Student: The target is a pyridoxamine 5'-phosphate oxidase N-terminal domain-containing protein from Mycobacteriaceae: MGANLPVPTFDEVCAAKYVLLTTYTKDGRAKPAAVWAAPEDGELLVWTETTSWKVRRIRNTPRVSLAICDVRGKVRSGEIEGTARVLDTEGTQRARAAITRKYGLLGWVLVKASVVRRGSSGTIGLAVTA

The starting antibody Fv, with each chain numbered sequentially, is: VH: QVQLVESGGGLIQPGGSLRLSCAASGFTFKFYRMSWVRQAPGKGLEWVSVIRTRGKTYYADSVKGRFTISRDNSKNTLYLQMNSLRAEDTAVYYCARVKSRSGAVGYWGQGTLVTVSS VL: QSALTQPPSASGSPGQSVTISCTGTSSDIGGGGSVSWYQQHPGKAPKLMIYEVSKRPSGVPDRFSGSKSGNTASLTVSGLQAEDEADYYCSSYDKKRKRLVFGGGTKLTVL

In silico complex, binder last:
């Protein structure tokens, strides 16, 4: 029997440096990914590539799971259930700003470098509520 | 448990001022948009004001210019400064935690009564 | 006048279903505004029963359901129980007024 990790509150997930976001395929297979995420106004904002599989999965199946993880994606908590939506352009700008505020100068550099490399439409925000 | 406890209500004459406070506990206050909603005795609910986590504020037309919403994230406290009070401001004032951008109020305090009367 | 129109009263017998309507405009409910419903017992604060049209918060029984069509949202309470006797308010975001708006409230009586 594996170790039982305590289930976090949504607020604890929001406060964590790294979040494991699990999306689901149509047939229910779990696809976890470590993401940068930042809280704003009761939602957890995630910034990711527009063409990533997690974005496509969320459009089909908005149910997601959240856990706290380390930088490598190793789980440090139990899971909570949430609902995700893909953000429009304004929401994506809000997500980038929130990431920059949470992660400081490194966040700013990574956001700016991604925009230079992919253009502004090459990344997209997600909003997760629990 | 999420708790919101309002204080500062009372009886005041027209033209007077009051400051309401709302002590928040059981959640990470700074992560949430907070609101005031009021209810005149025997009447329905009326939205008053909202403050975002980053501090941007919005007001109902009926109170704009007279009321100021503010927050102190270090004290987990929401405030409503009410100036130039009128009889129509008489109501129970509820502190509210907003659930999402949609404006749904997920949690309500018990309310504090403000009576504006000569 | 409230921005959203609700009937002032509704009633039903224990075990029955009652539907409360909430009618707005194209700037709120009809314009994709998120709809929420609140229950308020006398002397108590309101409690969120439905948000985002049809979602229930944790702890709200599944006999409470919400829907909308056009400019009208509906709250249905099935399997009525005595404790359901309360005032019910709808709300929606109004894009034209740039604020949250409420209905006038419906007093639900359980007969």
């Amino acid at each position: 029997m594996g170790a039982n990790l305590p289930v976090p509150t949504f607020d604890e997930v929001c406060a964590a440096k790294y979040v494991l976001l699990t999306t689901y395929t149509k047939d229910g297979r779990a696809k976890p990914a470590a993401v940068w995420a930042a809280p704003e106004d009761g939602e957890l904002l995630v910034w990711t590539e527009t063409t990533s599989w997690k974005v496509r999965r969320i459009r089909n199946t908005p149910r997601v799971s959240l856990a706290i993880c380390d930088v490598r994606g190793k789980v440090r908590s139990g899971e909570i259930e949430g609902t995700a939506r893909v953000l429009d352009t304004e929401g994506t700008q809000r997500a980038r700003a929130a990431i920059t505020r949470k992660y400081g100068l490194l966040g700013w550099v990574l956001v700016k470098a991604s925009v230079v490399r992919r253009g502004s439409s090459g990344t997209i925000g997600l909003a997760v509520t629990a | 448990q999420v708790q919101l406890v309002e204080s500062g209500g009372g009886l005041i004459q027209p033209g007077g001022s009051l400051r309401l406070s709302c002590a928040a506990s059981g959640f990470t206050f700074k992560f949430y948009r907070m609101s005031w909603v009021r209810q005149a005795p025997g009447k329905g609910l009326e939205w008053v004001s909202v403050i975002r986590t980053r501090g941007k504020t919005y007001y109902a037309d009926s109170v704009k210019g007279r009321f100021t919403i503010s927050r102190d994230n270090s004290k987990n406290t929401l405030y409503l400064q009410m100036n130039s009070l009128r009889a129509e401001d008489t109501a129970v004032y509820y502190c509210a935690r907003v659930k999402s951008r949609s404006g749904a109020v997920g949690y309500w305090g018990q309310g504090t009564l403000v009576t504006v009367s000569s | 006048q409230s921005a959203l129109t609700q009937p002032p009263s509704a009633s039903g017998s224990p075990g029955q279903s009652v539907t409360i309507s909430c009618t707005g405009t194209s700037s709120d409910i009809g314009g994709g505004g998120s709809v929420s419903w609140y229950q308020q017992h006398p002397g108590k604060a309101p409690k969120l029963m439905i948000y985002e049209v049809s979602k229930r918060p944790s702890g709200v029984p599944d006999r409470f359901s919400g829907s909308k069509s056009g400019n009208t949202a509906s709250l249905t309470v099935s399997g009525l129980q005595a404790e359901d006797e309360a005032d019910y308010y709808c709300s929606s975001y109004d894009k034209k007024r740039k604020r949250l708006v409420f209905g006038g409230g419906t007093k639900l009586t359980v007969l």

Tutor: All structures and effects here are model predictions, untested by experiment.

Student: Suppose VH T53F is introduced into CDR-H2. What happens to binding?

Tutor: It probably weakens. VH T53 rests against target D41 and hydrogen-bonds to it through both backbone and side chain. Phenylalanine lacks the hydroxyl and may be too bulky, though the variant has no reliable pose to confirm this. The starting design remains the reference, our best so far.

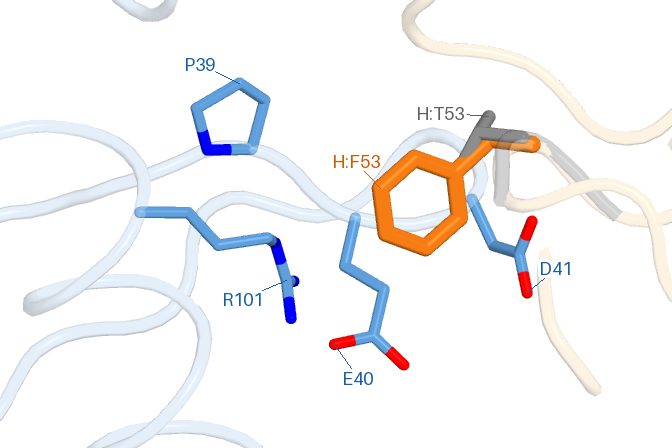
VH T53F near target P39, E40, D41 and R101, with the old side chain gray, the new one orange and target residues blue. In every panel, a dashed line is a polar contact in that particular model; the description keeps to bonds found in a majority of the models.

Student: Is VH Y32E, in CDR-H1, expected to enhance or reduce affinity?

Tutor: It is expected to reduce it sharply, so tyrosine stays. VH Y32 hydrogen-bonds to target D11 and lies against D11 and G42. The variant cannot be placed with confidence, but losing the ring and putting an acid beside an aspartate are plausible causes.

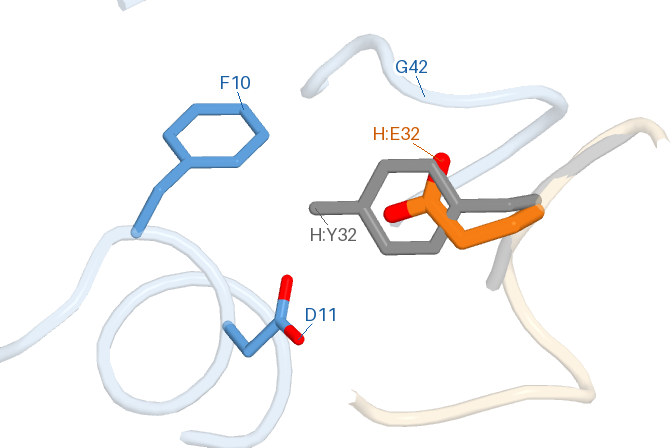
VH Y32E, overlaid on the earlier design's pose, with target F10, D11 and G42.

Student: True or false: compared with the reference, VH T53V changes binding very little.

Tutor: False; predicted binding deteriorates greatly, and the substitution is dropped. Valine is about the size of threonine but has a methyl in place of the hydroxyl. That suggests the side-chain bond to target D41 matters, although again no dependable pose emerges.

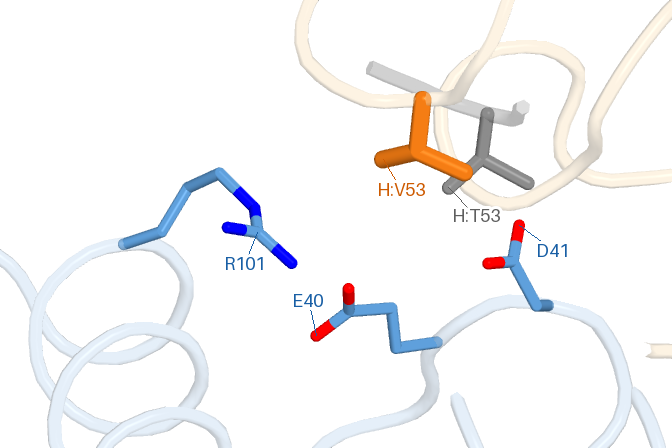
VH T53V with target E40, D41 and R101.

Student: Does VH T53S weaken or strengthen binding?

Tutor: It strengthens predicted binding, giving a new reference. Serine keeps threonine's contacts with target D41 and adds a hydrogen bond to that residue's backbone. Shedding the methyl may let the hydroxyl settle more favorably against this loop.

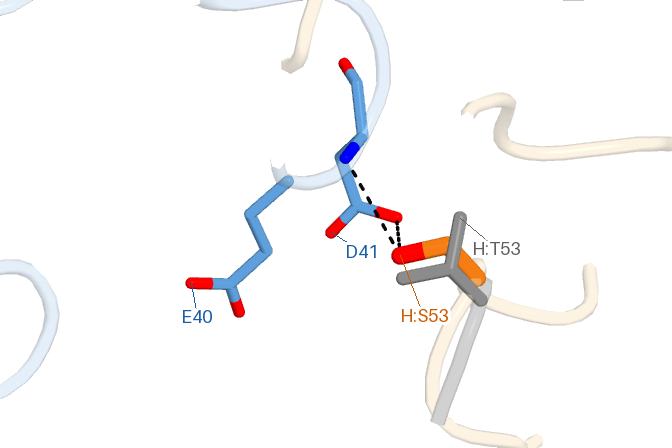
VH T53S with target E40 and D41.

Student: If the VH R54T variant is made, does it lose grip on the target?

Tutor: No, its grip is predicted to tighten, and it becomes the reference. The CDR-H2 arginine lies against target R101, bringing positive charges together. Threonine touches target E40 instead, and relief of that repulsion probably helps.

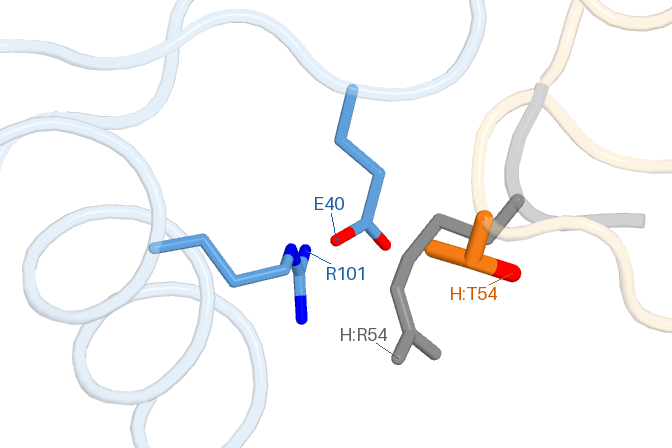
VH R54T with target E40 and R101.

Student: Suppose VH T54W is introduced next. What happens?

Tutor: Binding is expected to weaken, so threonine stays. Tryptophan keeps the contact with target E40 and also reaches target R101. As with arginine, touching that residue accompanies a poorer result, so a small side chain may simply fit better.

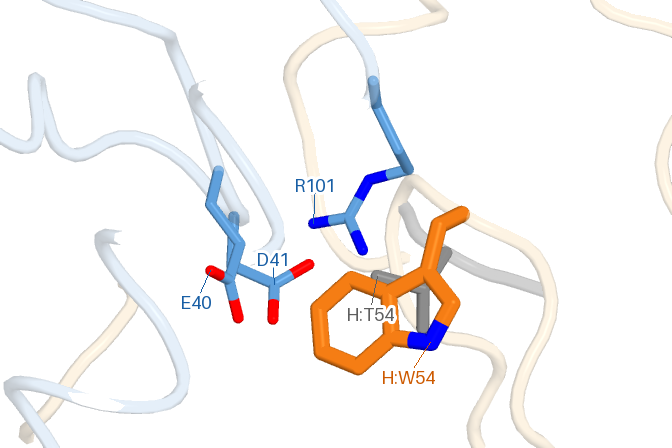
VH T54W with target E40, D41 and R101.

Student: Is VH T28Y/R101Y expected to enhance or reduce affinity?

Tutor: It is expected to enhance it, and both substitutions enter the reference. In CDR-H1, VH Y28 gives up threonine's side-chain hydrogen bond to target D11, keeps the backbone one, and spreads along the target helix over D11, E12 and A15. In CDR-H3, VH Y101 leans on target R85 as the arginine does, but without the like charge.

Meanwhile, VH S100 gains a hydrogen bond to the backbone of target D41 and stops packing against target E43, and VH F31 loses touch with target D11. Broader helix coverage and less repulsion could both help; this step cannot separate them.

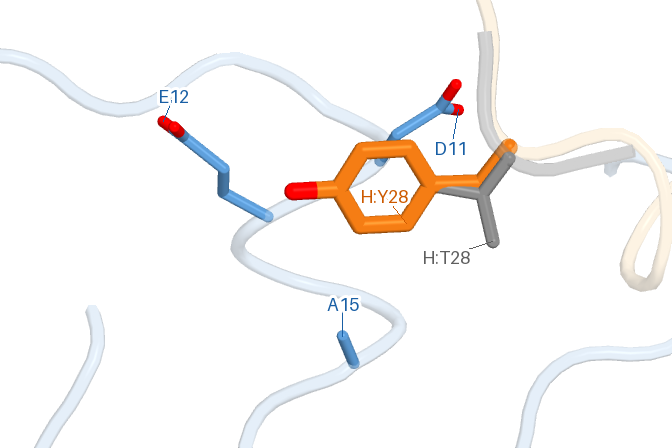
VH T28Y with target D11, E12 and A15.

Student: True or false: VL P57A changes binding very little.

Tutor: True, according to the prediction. Neither proline nor alanine at this CDR-L2 position makes lasting contact with the target, which likely explains it. The reference keeps proline.

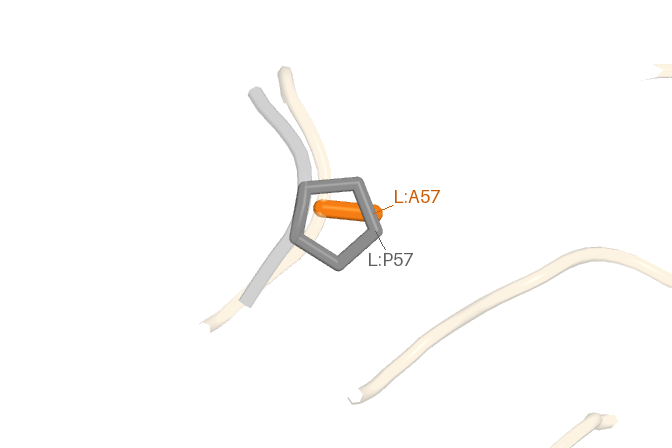
VL P57A, with no target residue near enough to be drawn.

Student: Does VH Y28M weaken or strengthen binding?

Tutor: Neither; modelled binding is about steady, and tyrosine stays. Methionine covers the same target residues, D11, E12 and A15, and preserves the backbone hydrogen bond to D11. An aromatic ring seems unnecessary for lying along this helix.

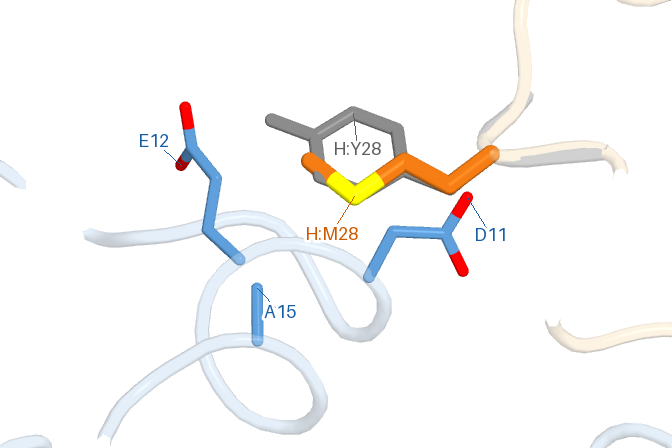
VH Y28M with target D11, E12 and A15.

Student: If the VH S100I variant is made, does it lose grip?

Tutor: Yes, its grip is predicted to loosen, so serine is retained. This CDR-H3 serine hydrogen-bonds to target E43 and the backbone of target D41. Isoleucine touches both residues but bonds to neither, presumably a poor exchange on such an acidic surface.

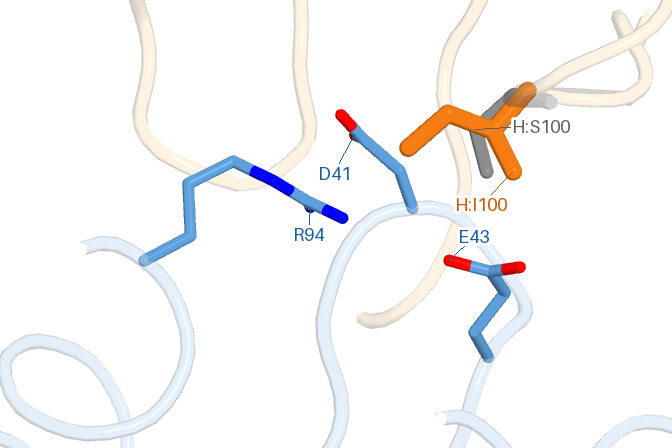
VH S100I with target D41, E43 and R94.

Student: Suppose VH Y32G is introduced. What happens to binding?

Tutor: It is predicted to weaken greatly, and the reference stands. Glycine loses the hydrogen bond to target D11 and the packing against D11 and G42, only grazing target D41. VH Y28 also loses contact with target E12. A new salt bridge from VH R97 to target D11 apparently cannot compensate. Since glycine and glutamate both cost so much, the tyrosine itself seems important.

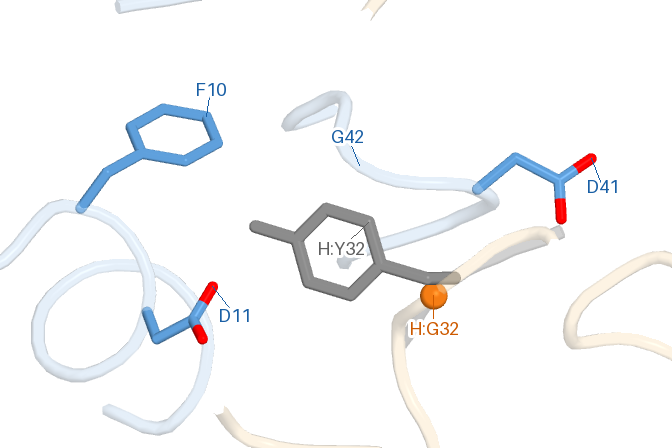
VH Y32G with target F10, D11, D41 and G42.

Student: Is VH F31N, in CDR-H1, expected to enhance or reduce affinity?

Tutor: It is expected to do neither, and is not carried forward. Asparagine loses the ring's contacts with target C14 and A15 but still meets P39 and keeps the backbone-to-backbone hydrogen bonds with target D41 and G42. The main chain may do the important work here.

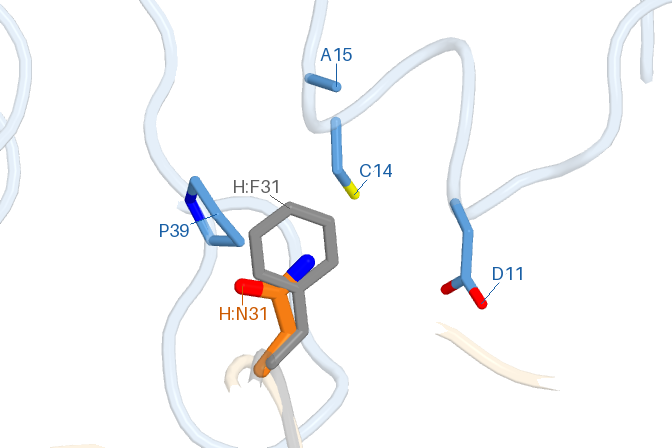
VH F31N with target D11, C14, A15 and P39.

Student: True or false: VH F31Y changes binding very little.

Tutor: True; computed binding is about the same, so phenylalanine remains. Tyrosine reproduces the packing against target C14, A15 and P39 and the same backbone bonds. Its added hydroxyl finds no evident partner.

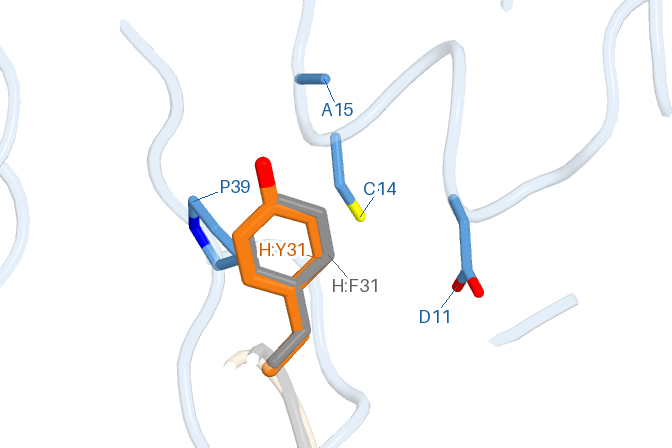
VH F31Y with target D11, C14, A15 and P39.

Student: Does VH Y28N/R33N weaken or strengthen binding?

Tutor: It weakens predicted binding, and neither substitution is kept. VH N28 holds on to target D11 but no longer reaches E12 or A15. VH N33, also in CDR-H1, touches target D41 without arginine's salt bridge. Elsewhere, VH S53 stops packing against target D41 and VH S100 loses its bond to target E43, while VH F31 regains contact with target D11. Either substitution, or both, could be responsible.

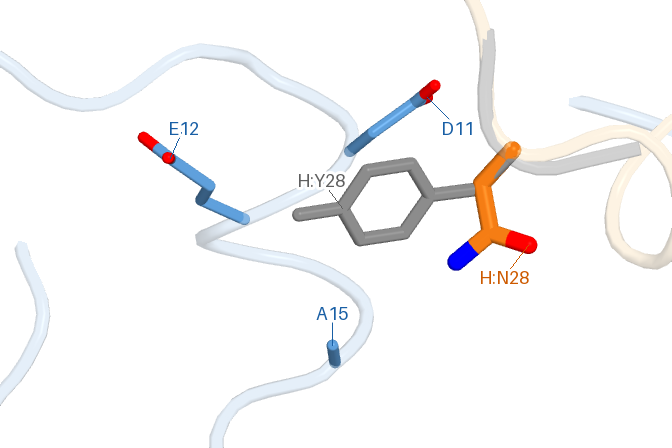
VH Y28N with target D11, E12 and A15.

Student: Which design is best overall?

Tutor: The one carrying VH T28Y/T53S/R54T/R101Y. It has a confidently modelled interface and is predicted to bind far better than the start: VH: QVQLVESGGGLIQPGGSLRLSCAASGFYFKFYRMSWVRQAPGKGLEWVSVIRSTGKTYYADSVKGRFTISRDNSKNTLYLQMNSLRAEDTAVYYCARVKSYSGAVGYWGQGTLVTVSS VL: QSALTQPPSASGSPGQSVTISCTGTSSDIGGGGSVSWYQQHPGKAPKLMIYEVSKRPSGVPDRFSGSKSGNTASLTVSGLQAEDEADYYCSSYDKKRKRLVFGGGTKLTVL

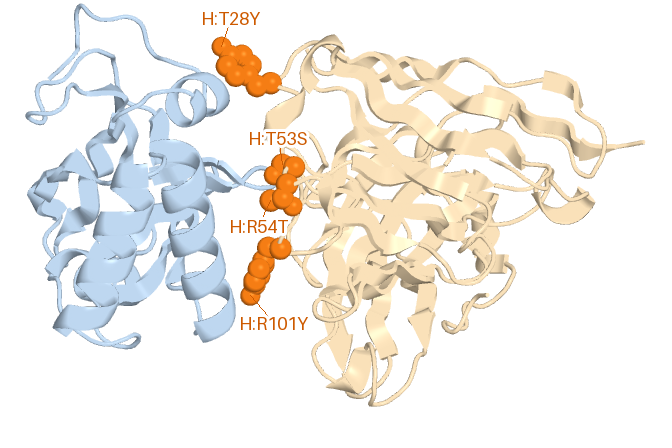
The final complex, with the target pale blue, the binder pale orange and side chains that differ from the start as orange spheres.

Student: What does this target want from a binder?

Tutor: The predictions favor VH loops that offer hydrogen bonds and salt bridges to the target's acidic stretch around D41 and to its helix at D11. That means tyrosine at VH 32 and small, hydroxyl-bearing serines at VH 53 and 100. VH R33 pairs with target D41, and VH R52 with target E40 and D41, though no step isolates either arginine.

They also favor a small neutral residue at VH 54 and, as a pair, tyrosines at VH 28 and 101, with methionine serving about as well at 28. VH 31 accepts phenylalanine, tyrosine or asparagine, all with the backbone bonds intact. They argue against hydrophobic replacements for the two serines, removing the VH Y32 ring, and bulky or positive side chains facing target R101.